Reshaping a minibinder for UDP-glucose 4-epimerase

Our target is a Burkholderiaceae protein listed as UDP-glucose 4-epimerase, possibly just one domain of it. The site takes in a strand near the start of the chain, some nearby loops, and a helical surface that mixes hydrophobic and charged side chains.

Here is the target: MNLSGRVNEGNGNWSVTAKTHEAEGGFICQINVTARNLHGDFTHEFKDSHIFIAEQDAVLHGLREGMIWIDLEISRTIRV

And here is our starting minibinder, 75 residues long: MSKKEKQIEELKKEALEIAERFIEMAEELLESGELKEKGLIKFEFPTPLARLIIYRSGEVEGPIDLTEEYNKILN

The predicted pose of the binder on its target:
Amino acid sequence: MNLSGRVNEGNGNWSVTAKTHEAEGGFICQINVTARNLHGDFTHEFKDSHIFIAEQDAVLHGLREGMIWIDLEISRTIRV
Amino acid sequence: MSKKEKQIEELKKEALEIAERFIEMAEELLESGELKEKGLIKFEFPTPLARLIIYRSGEVEGPIDLTEEYNKILN
Repeated sequence: MNLSGRVNEGNGNWSVTAKTHEAEGGFICQINVTARNLHGDFTHEFKDSHIFIAEQDAVLHGLREGMIWIDLEISRTIRV
Repeated sequence: MSKKEKQIEELKKEALEIAERFIEMAEELLESGELKEKGLIKFEFPTPLARLIIYRSGEVEGPIDLTEEYNKILN
């Protein structure tokens, strides 16, 4: 079983999901980011390059990484 | 970009800031020992603007209820 985390905006305009996987020496996190903006829906998947001893650390870091992507997307949309 | 569109984008950013606070609170609970590490089943901060949930895959599903009672951290 994997540890999962989800952070989402209350109206469904963005969401970050992080799911841990066992890796050599610890845990890594797979991150899925979704967002809705002026140009449609955006989905991005990537893997955190950090390996963590504690699963909780992996999931929390993964959520933070996904939230960085959301922040960048919002900043680009507002600037236009 | 319309006024309404800009307002929506600002709400999305406000929710992101709230979500960052939820992550900090989860980290504090982990440090204090109140958040059991490998045994965590479900942990959530539900609010109208943002929600954080951490759960073990395959054991947790269902909607996350956002009520004013969970809004204590926002006042």

Every structure and verdict I describe comes from computation, and none from measurement. Each step starts from the best design so far, which I call the working design, and is judged against it.

We begin with binder methionine 1 to leucine. If I had to sum up the prediction in a word, it'd be neutral. Either side chain at the tip of the chain rests against target Leu38 and Thr77, so one hydrophobic residue seems to stand in for the other. We keep methionine.

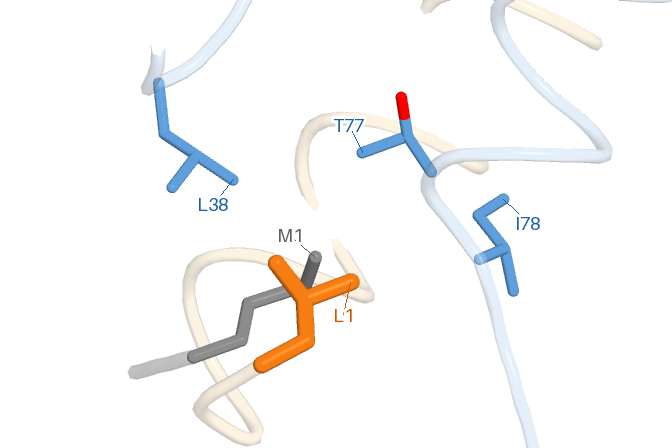
Methionine 1 to leucine beside target Leu38, Thr77 and Ile78, with the old side chain gray, the new one orange and target residues blue. In every panel, a dashed line is a polar contact in that particular model; the text counts only contacts that most of the models share.

Next come two swaps together, glutamate 37 to threonine and leucine 49 to asparagine. Their predicted effect on binding is strongly negative. Binder Glu37, in the second helix, has no steady partner, while Leu49, in a loop, makes a backbone hydrogen bond with target Gly10. The variant cannot be placed reliably on the target. Perhaps the leucine supports that loop, but we can't separate the two swaps, and we drop both.

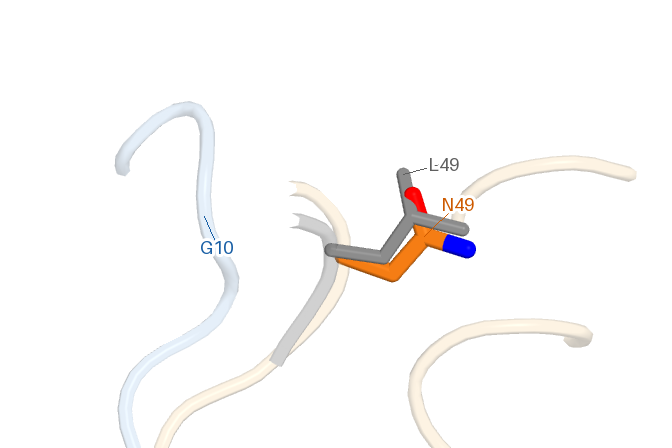
Leucine 49 to asparagine, near target Gly10.

Now take lysine 12 to isoleucine. This one goes down as unfavorable for predicted binding. From the first helix, the lysine lies against target Asn13, Trp14 and Ile74 and hydrogen-bonds to Trp14 and the backbone of Arg36. Isoleucine keeps the packing but loses those bonds, which suggests that lysine's polar tip matters here. Lysine stays.

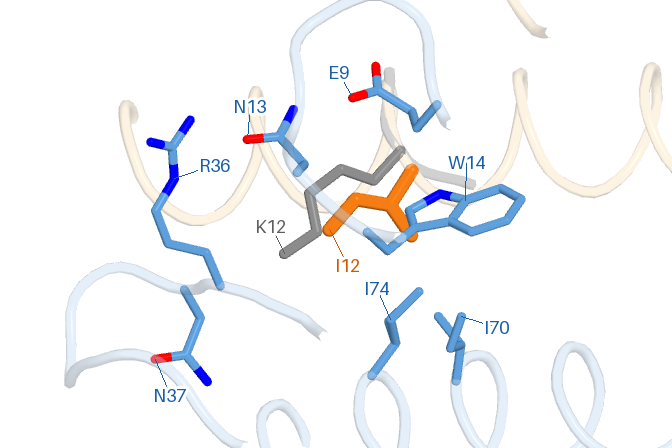
Lysine 12 to isoleucine, among target Asn13, Trp14, Arg36 and Ile74.

If glutamate 59 to glutamine goes ahead, we expect the variant to roughly match the working design as a binder. At this stage neither residue, on the binder's third strand, holds a steady target contact, so removing the charge probably has little to disturb. We leave the glutamate.

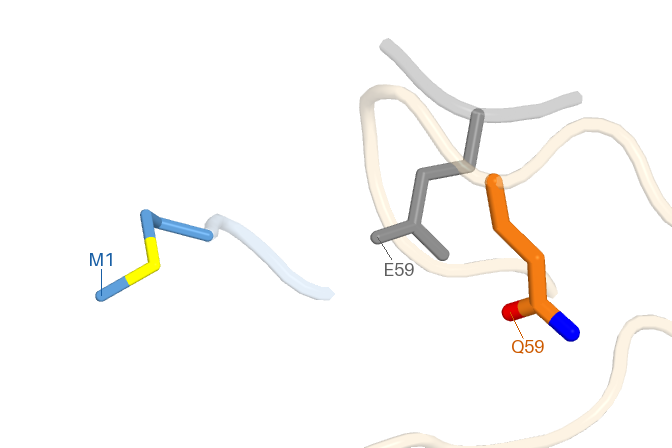
Glutamate 59 to glutamine, with target Met1.

If we apply leucine 16 to aspartate, predicted binding goes down sharply. The leucine reaches from the first helix to target Trp14, Met67, Ile70 and Asp71, and with aspartate no convincing complex emerges. The likely trouble is a negative charge pushed into a mostly oily patch, next to another acid. We discard it.

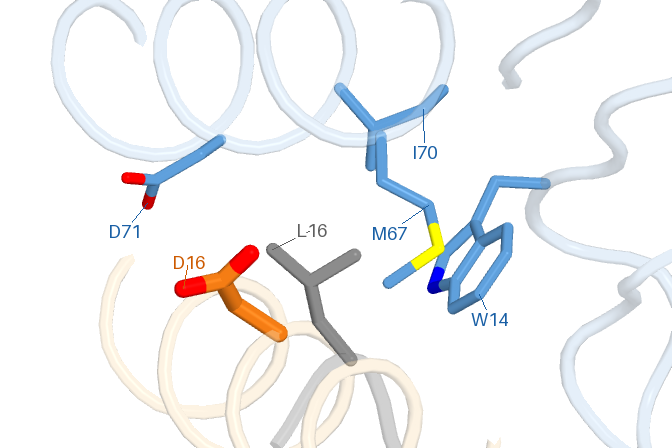
Leucine 16 to aspartate, overlaid on the earlier pose with target Trp14, Met67, Ile70 and Asp71.

With isoleucine 54 to asparagine, the binder is predicted to hold the target far less avidly. This second-strand isoleucine sits against target Leu3 and Leu60, and the variant finds no dependable position. A polar amide would suit those leucines poorly, and might also unsettle the binder's own fold. Isoleucine remains.

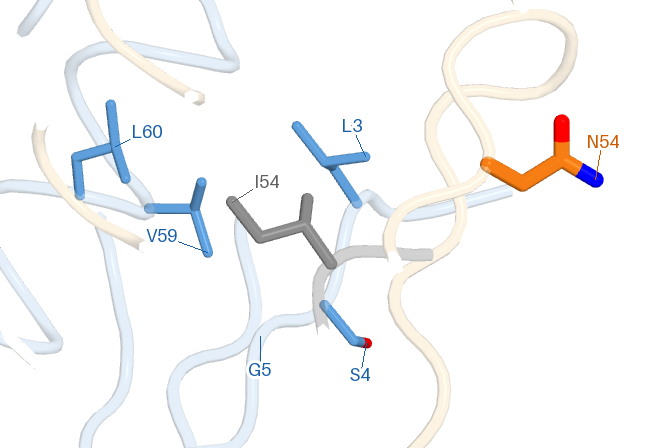
Isoleucine 54 to asparagine, overlaid on the earlier pose near target Leu3, Val59 and Leu60.

On the same strand, we try alanine 50 to isoleucine. In a word, the prediction is worse. Alanine only grazes target Asn8 and Gly10, whereas isoleucine reaches Val7 and Trp14. But binder Lys12 loses its hydrogen bond to that tryptophan, and binder Met1 and Glu9 leave target Thr77. The extra bulk may shift the first helix, so we stay with alanine.

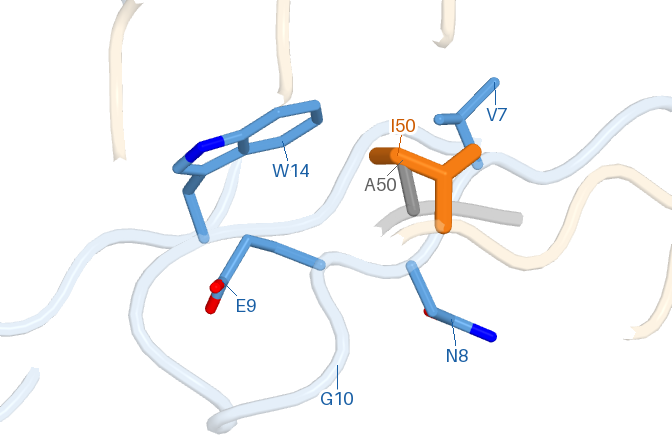
Alanine 50 to isoleucine, beside target Val7, Asn8, Gly10 and Trp14.

The next step is proline 63 to asparagine, and its computed effect on binding is positive. The proline, on the third strand, has no lasting contact, and asparagine merely brushes target Asn8 and Gly10. More happens elsewhere: binder Tyr70, in the third helix, now hydrogen-bonds to target Glu9 and leans on it and Asn11, although some packing on target Ile78 and Met1 goes. Proline restricts the backbone and lacks an amide hydrogen, so replacing it may let this region settle differently. This becomes the working design.

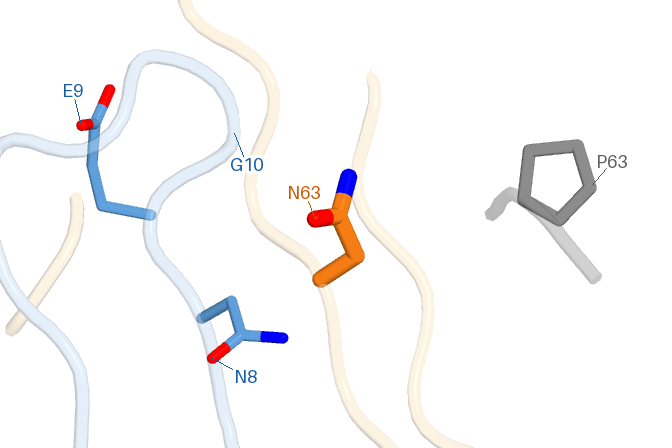
Proline 63 to asparagine near target Asn8, Glu9 and Gly10, with the old binder overlaid on the new pose.

For lysine 13 to tyrosine, the predicted change in binding is essentially nil. The lysine, on the first helix, forms a salt bridge with target Asp71, while tyrosine lies against Asp71 and Ile74. New packing plausibly offsets the lost charge pair. We carry on with lysine.

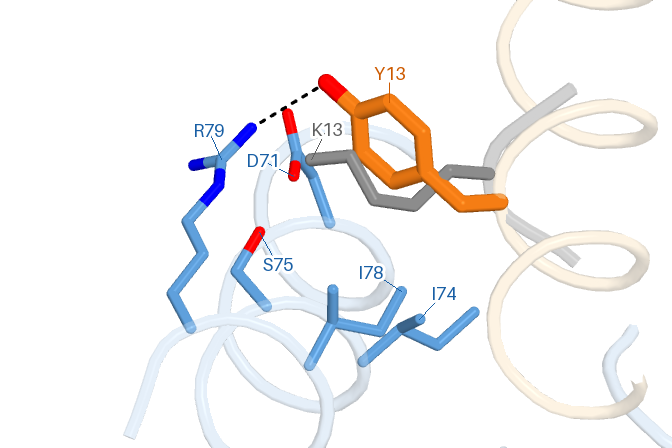
Lysine 13 to tyrosine, facing target Asp71, Ile74 and Ser75.

If glutamate 5 to aspartate and tyrosine 70 to arginine go ahead together, the working design remains the better predicted binder. Either acid at binder position 5 touches target Leu38. The tyrosine, though, hydrogen-bonds to target Glu9 and Asn13 and rests on Asn11, and arginine keeps no steady contact at all. I suspect that loss, although the pair doesn't isolate it. Neither swap is kept.

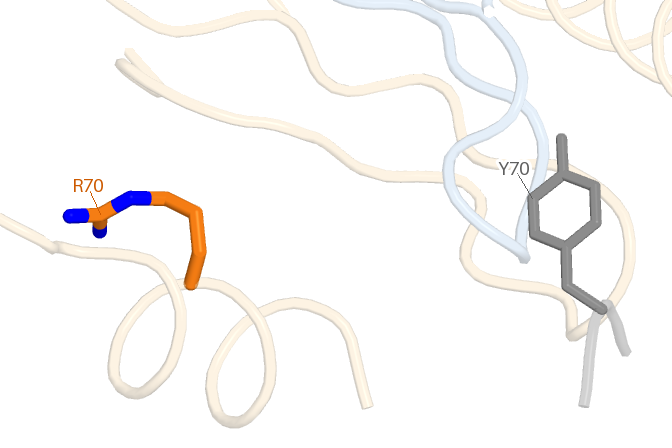
Tyrosine 70 to arginine, with the old binder overlaid on the new pose and no target residue close enough to draw.

Apply leucine 16 to lysine along with glutamate 61 to tyrosine, and modelled binding goes down. The lysine gains a salt bridge with target Asp71 and still lies along Met67 and Ile70, but loses Trp14. On the third strand, tyrosine trades glutamate's salt bridge with target Arg6 for a glancing touch. Either loss could outweigh the new charge pair, and we set both swaps aside.

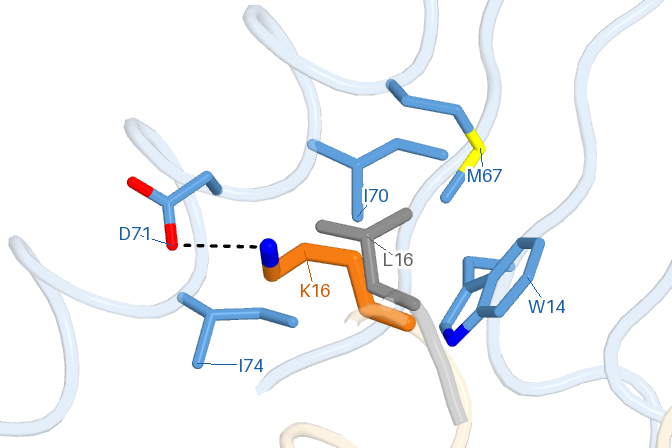
Leucine 16 to lysine, among target Trp14, Met67, Ile70, Asp71 and Ile74.

With glutamate 61 to methionine alone, the prediction is a less avid binder. The salt bridge to target Arg6 disappears, methionine finds no steady partner, and binder Tyr70 lets go of target Glu9. New contacts between binder Pro48 and target Gly10 apparently don't compensate. That argues for an acid opposite the arginine, and glutamate stays.

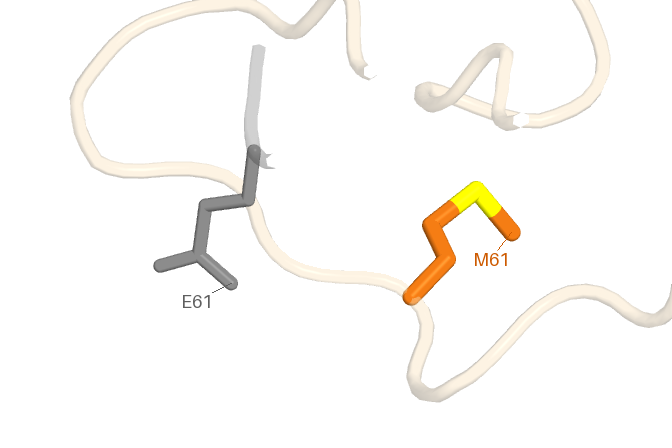
Glutamate 61 to methionine, with the old binder overlaid on the new pose and no target residue within drawing range.

Back on the first helix, we have isoleucine 23 to tryptophan. I'd sum up this prediction as far worse. Isoleucine fits against target Leu60 and Leu63, while the tryptophan variant has no trustworthy placement. Both residues are hydrophobic, so I infer that the large ring simply lacks room. We retain isoleucine.

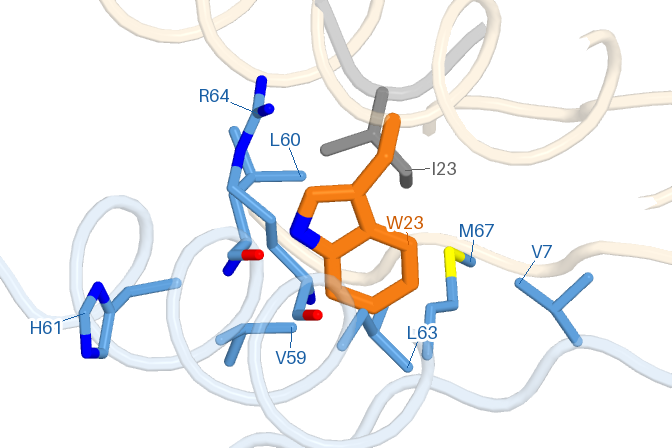
Isoleucine 23 to tryptophan, overlaid on the earlier pose among target Leu60, Leu63, Arg64 and Met67.

The effect of valine 60 to alanine on computed binding is negative. The valine makes backbone hydrogen bonds with target Ser4 and Arg6, and its side chain meets target Leu63. Notice that the binder's third strand now pairs with the stretch that its second strand held at the start. Alanine keeps none of these contacts, and binder Tyr70 loses target Glu9 and Asn11. Valine's branched side chain favors strands, which may explain why trimming it costs even backbone bonds. We keep valine.

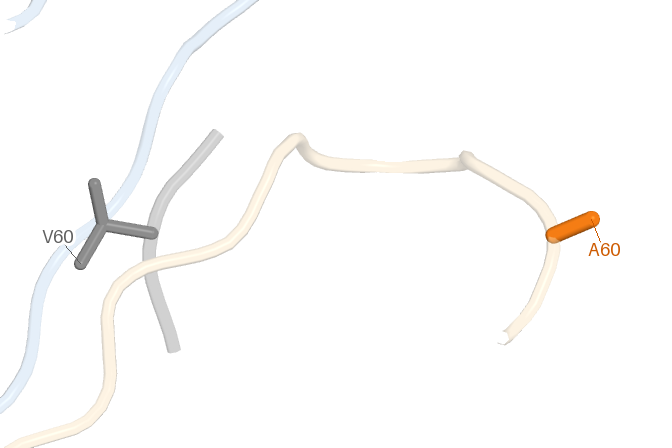
Valine 60 to alanine, with the old binder overlaid on the new pose and no target residue near enough to show.

Now we combine glutamate 5 to glutamine with glycine 62 to methionine. The pair comes out as favorable for predicted binding. Glutamine touches target Leu38 just as glutamate does. Methionine preserves glycine's backbone hydrogen bonds with target Arg6 and Asn8 and adds packing against Val7, while binder Glu59 gains hydrogen bonding to target Ser4. Filling space beside the target strand is an appealing explanation, but neither swap is tested alone. Both join the working design.

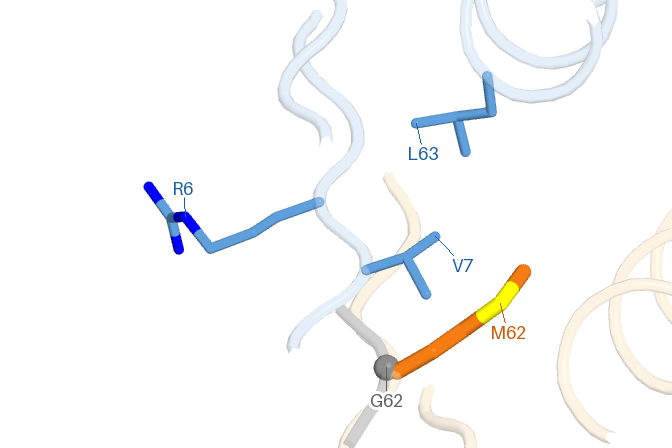
Glycine 62 to methionine, beside target Arg6, Val7 and Leu63.

If proline 46 to lysine goes ahead, the working design is outperformed in predicted binding. Neither residue, on the first strand, makes steady contact with the target. Elsewhere, binder Val60 picks up packing against target Leu63, binder Ala26 leaves target Leu60, and binder Glu31 comes near the like-charged target Asp57. These contacts don't really explain the gain. We adopt the lysine.

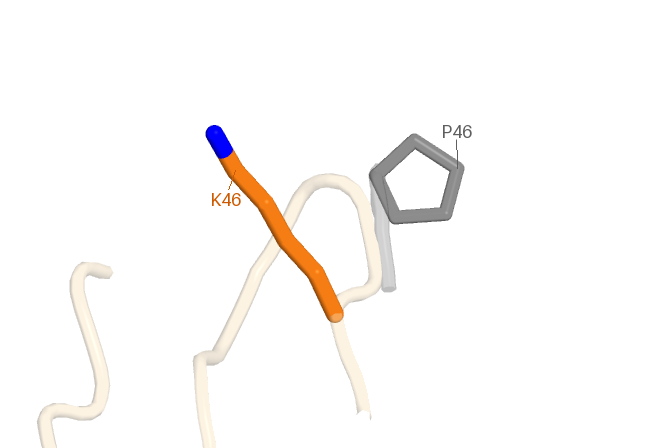
Proline 46 to lysine, with the old binder overlaid on the new pose and no target residue close enough to draw.

That gives us our best design, which carries Gln5, Lys46, Met62 and Asn63. It is predicted to be far better than the start, with a confidently modelled interface.

Here is its sequence: MSKKQKQIEELKKEALEIAERFIEMAEELLESGELKEKGLIKFEFKTPLARLIIYRSGEVEMNIDLTEEYNKILN

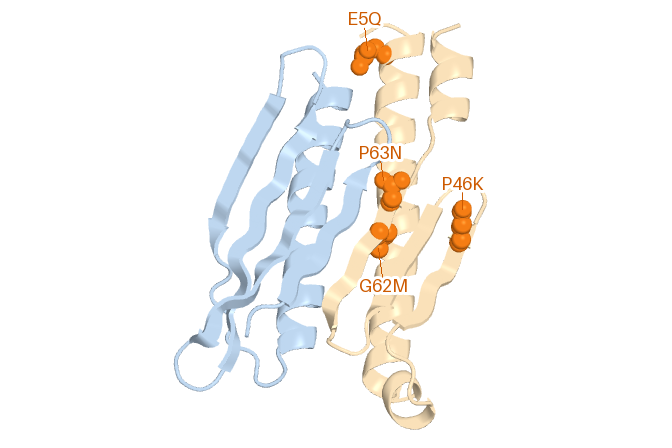
The whole final complex, with the target pale blue, the binder pale orange and side chains that differ from the start as orange spheres.

So what does this target want? Along the binder's first helix, the predictions favor medium-sized hydrophobic residues, Leu16 and Ile23, against the target's Trp14, Leu63, Met67 and Ile70. Nearby they favor a lysine at binder position 12 that can both pack and hydrogen-bond, while positions 1 and 13 tolerate the alternatives tried.

Along the target strand from Ser4 to Gly10, they favor backbone pairing, supplied in the end by binder Val60, Met62 and Ile64, with hydrophobic side chains at 60 and 62. They also favor an acid at 61, asparagine over proline at 63, and probably Tyr70 facing target Glu9 and Asn13. Away from the contacts, lysine is preferred to proline at 46.

And the predictions argue against putting an acid at binder position 16, adding bulk at 23 or 50, shrinking Val60, or making Ile54 polar, though that residue no longer contacts the target in the final model.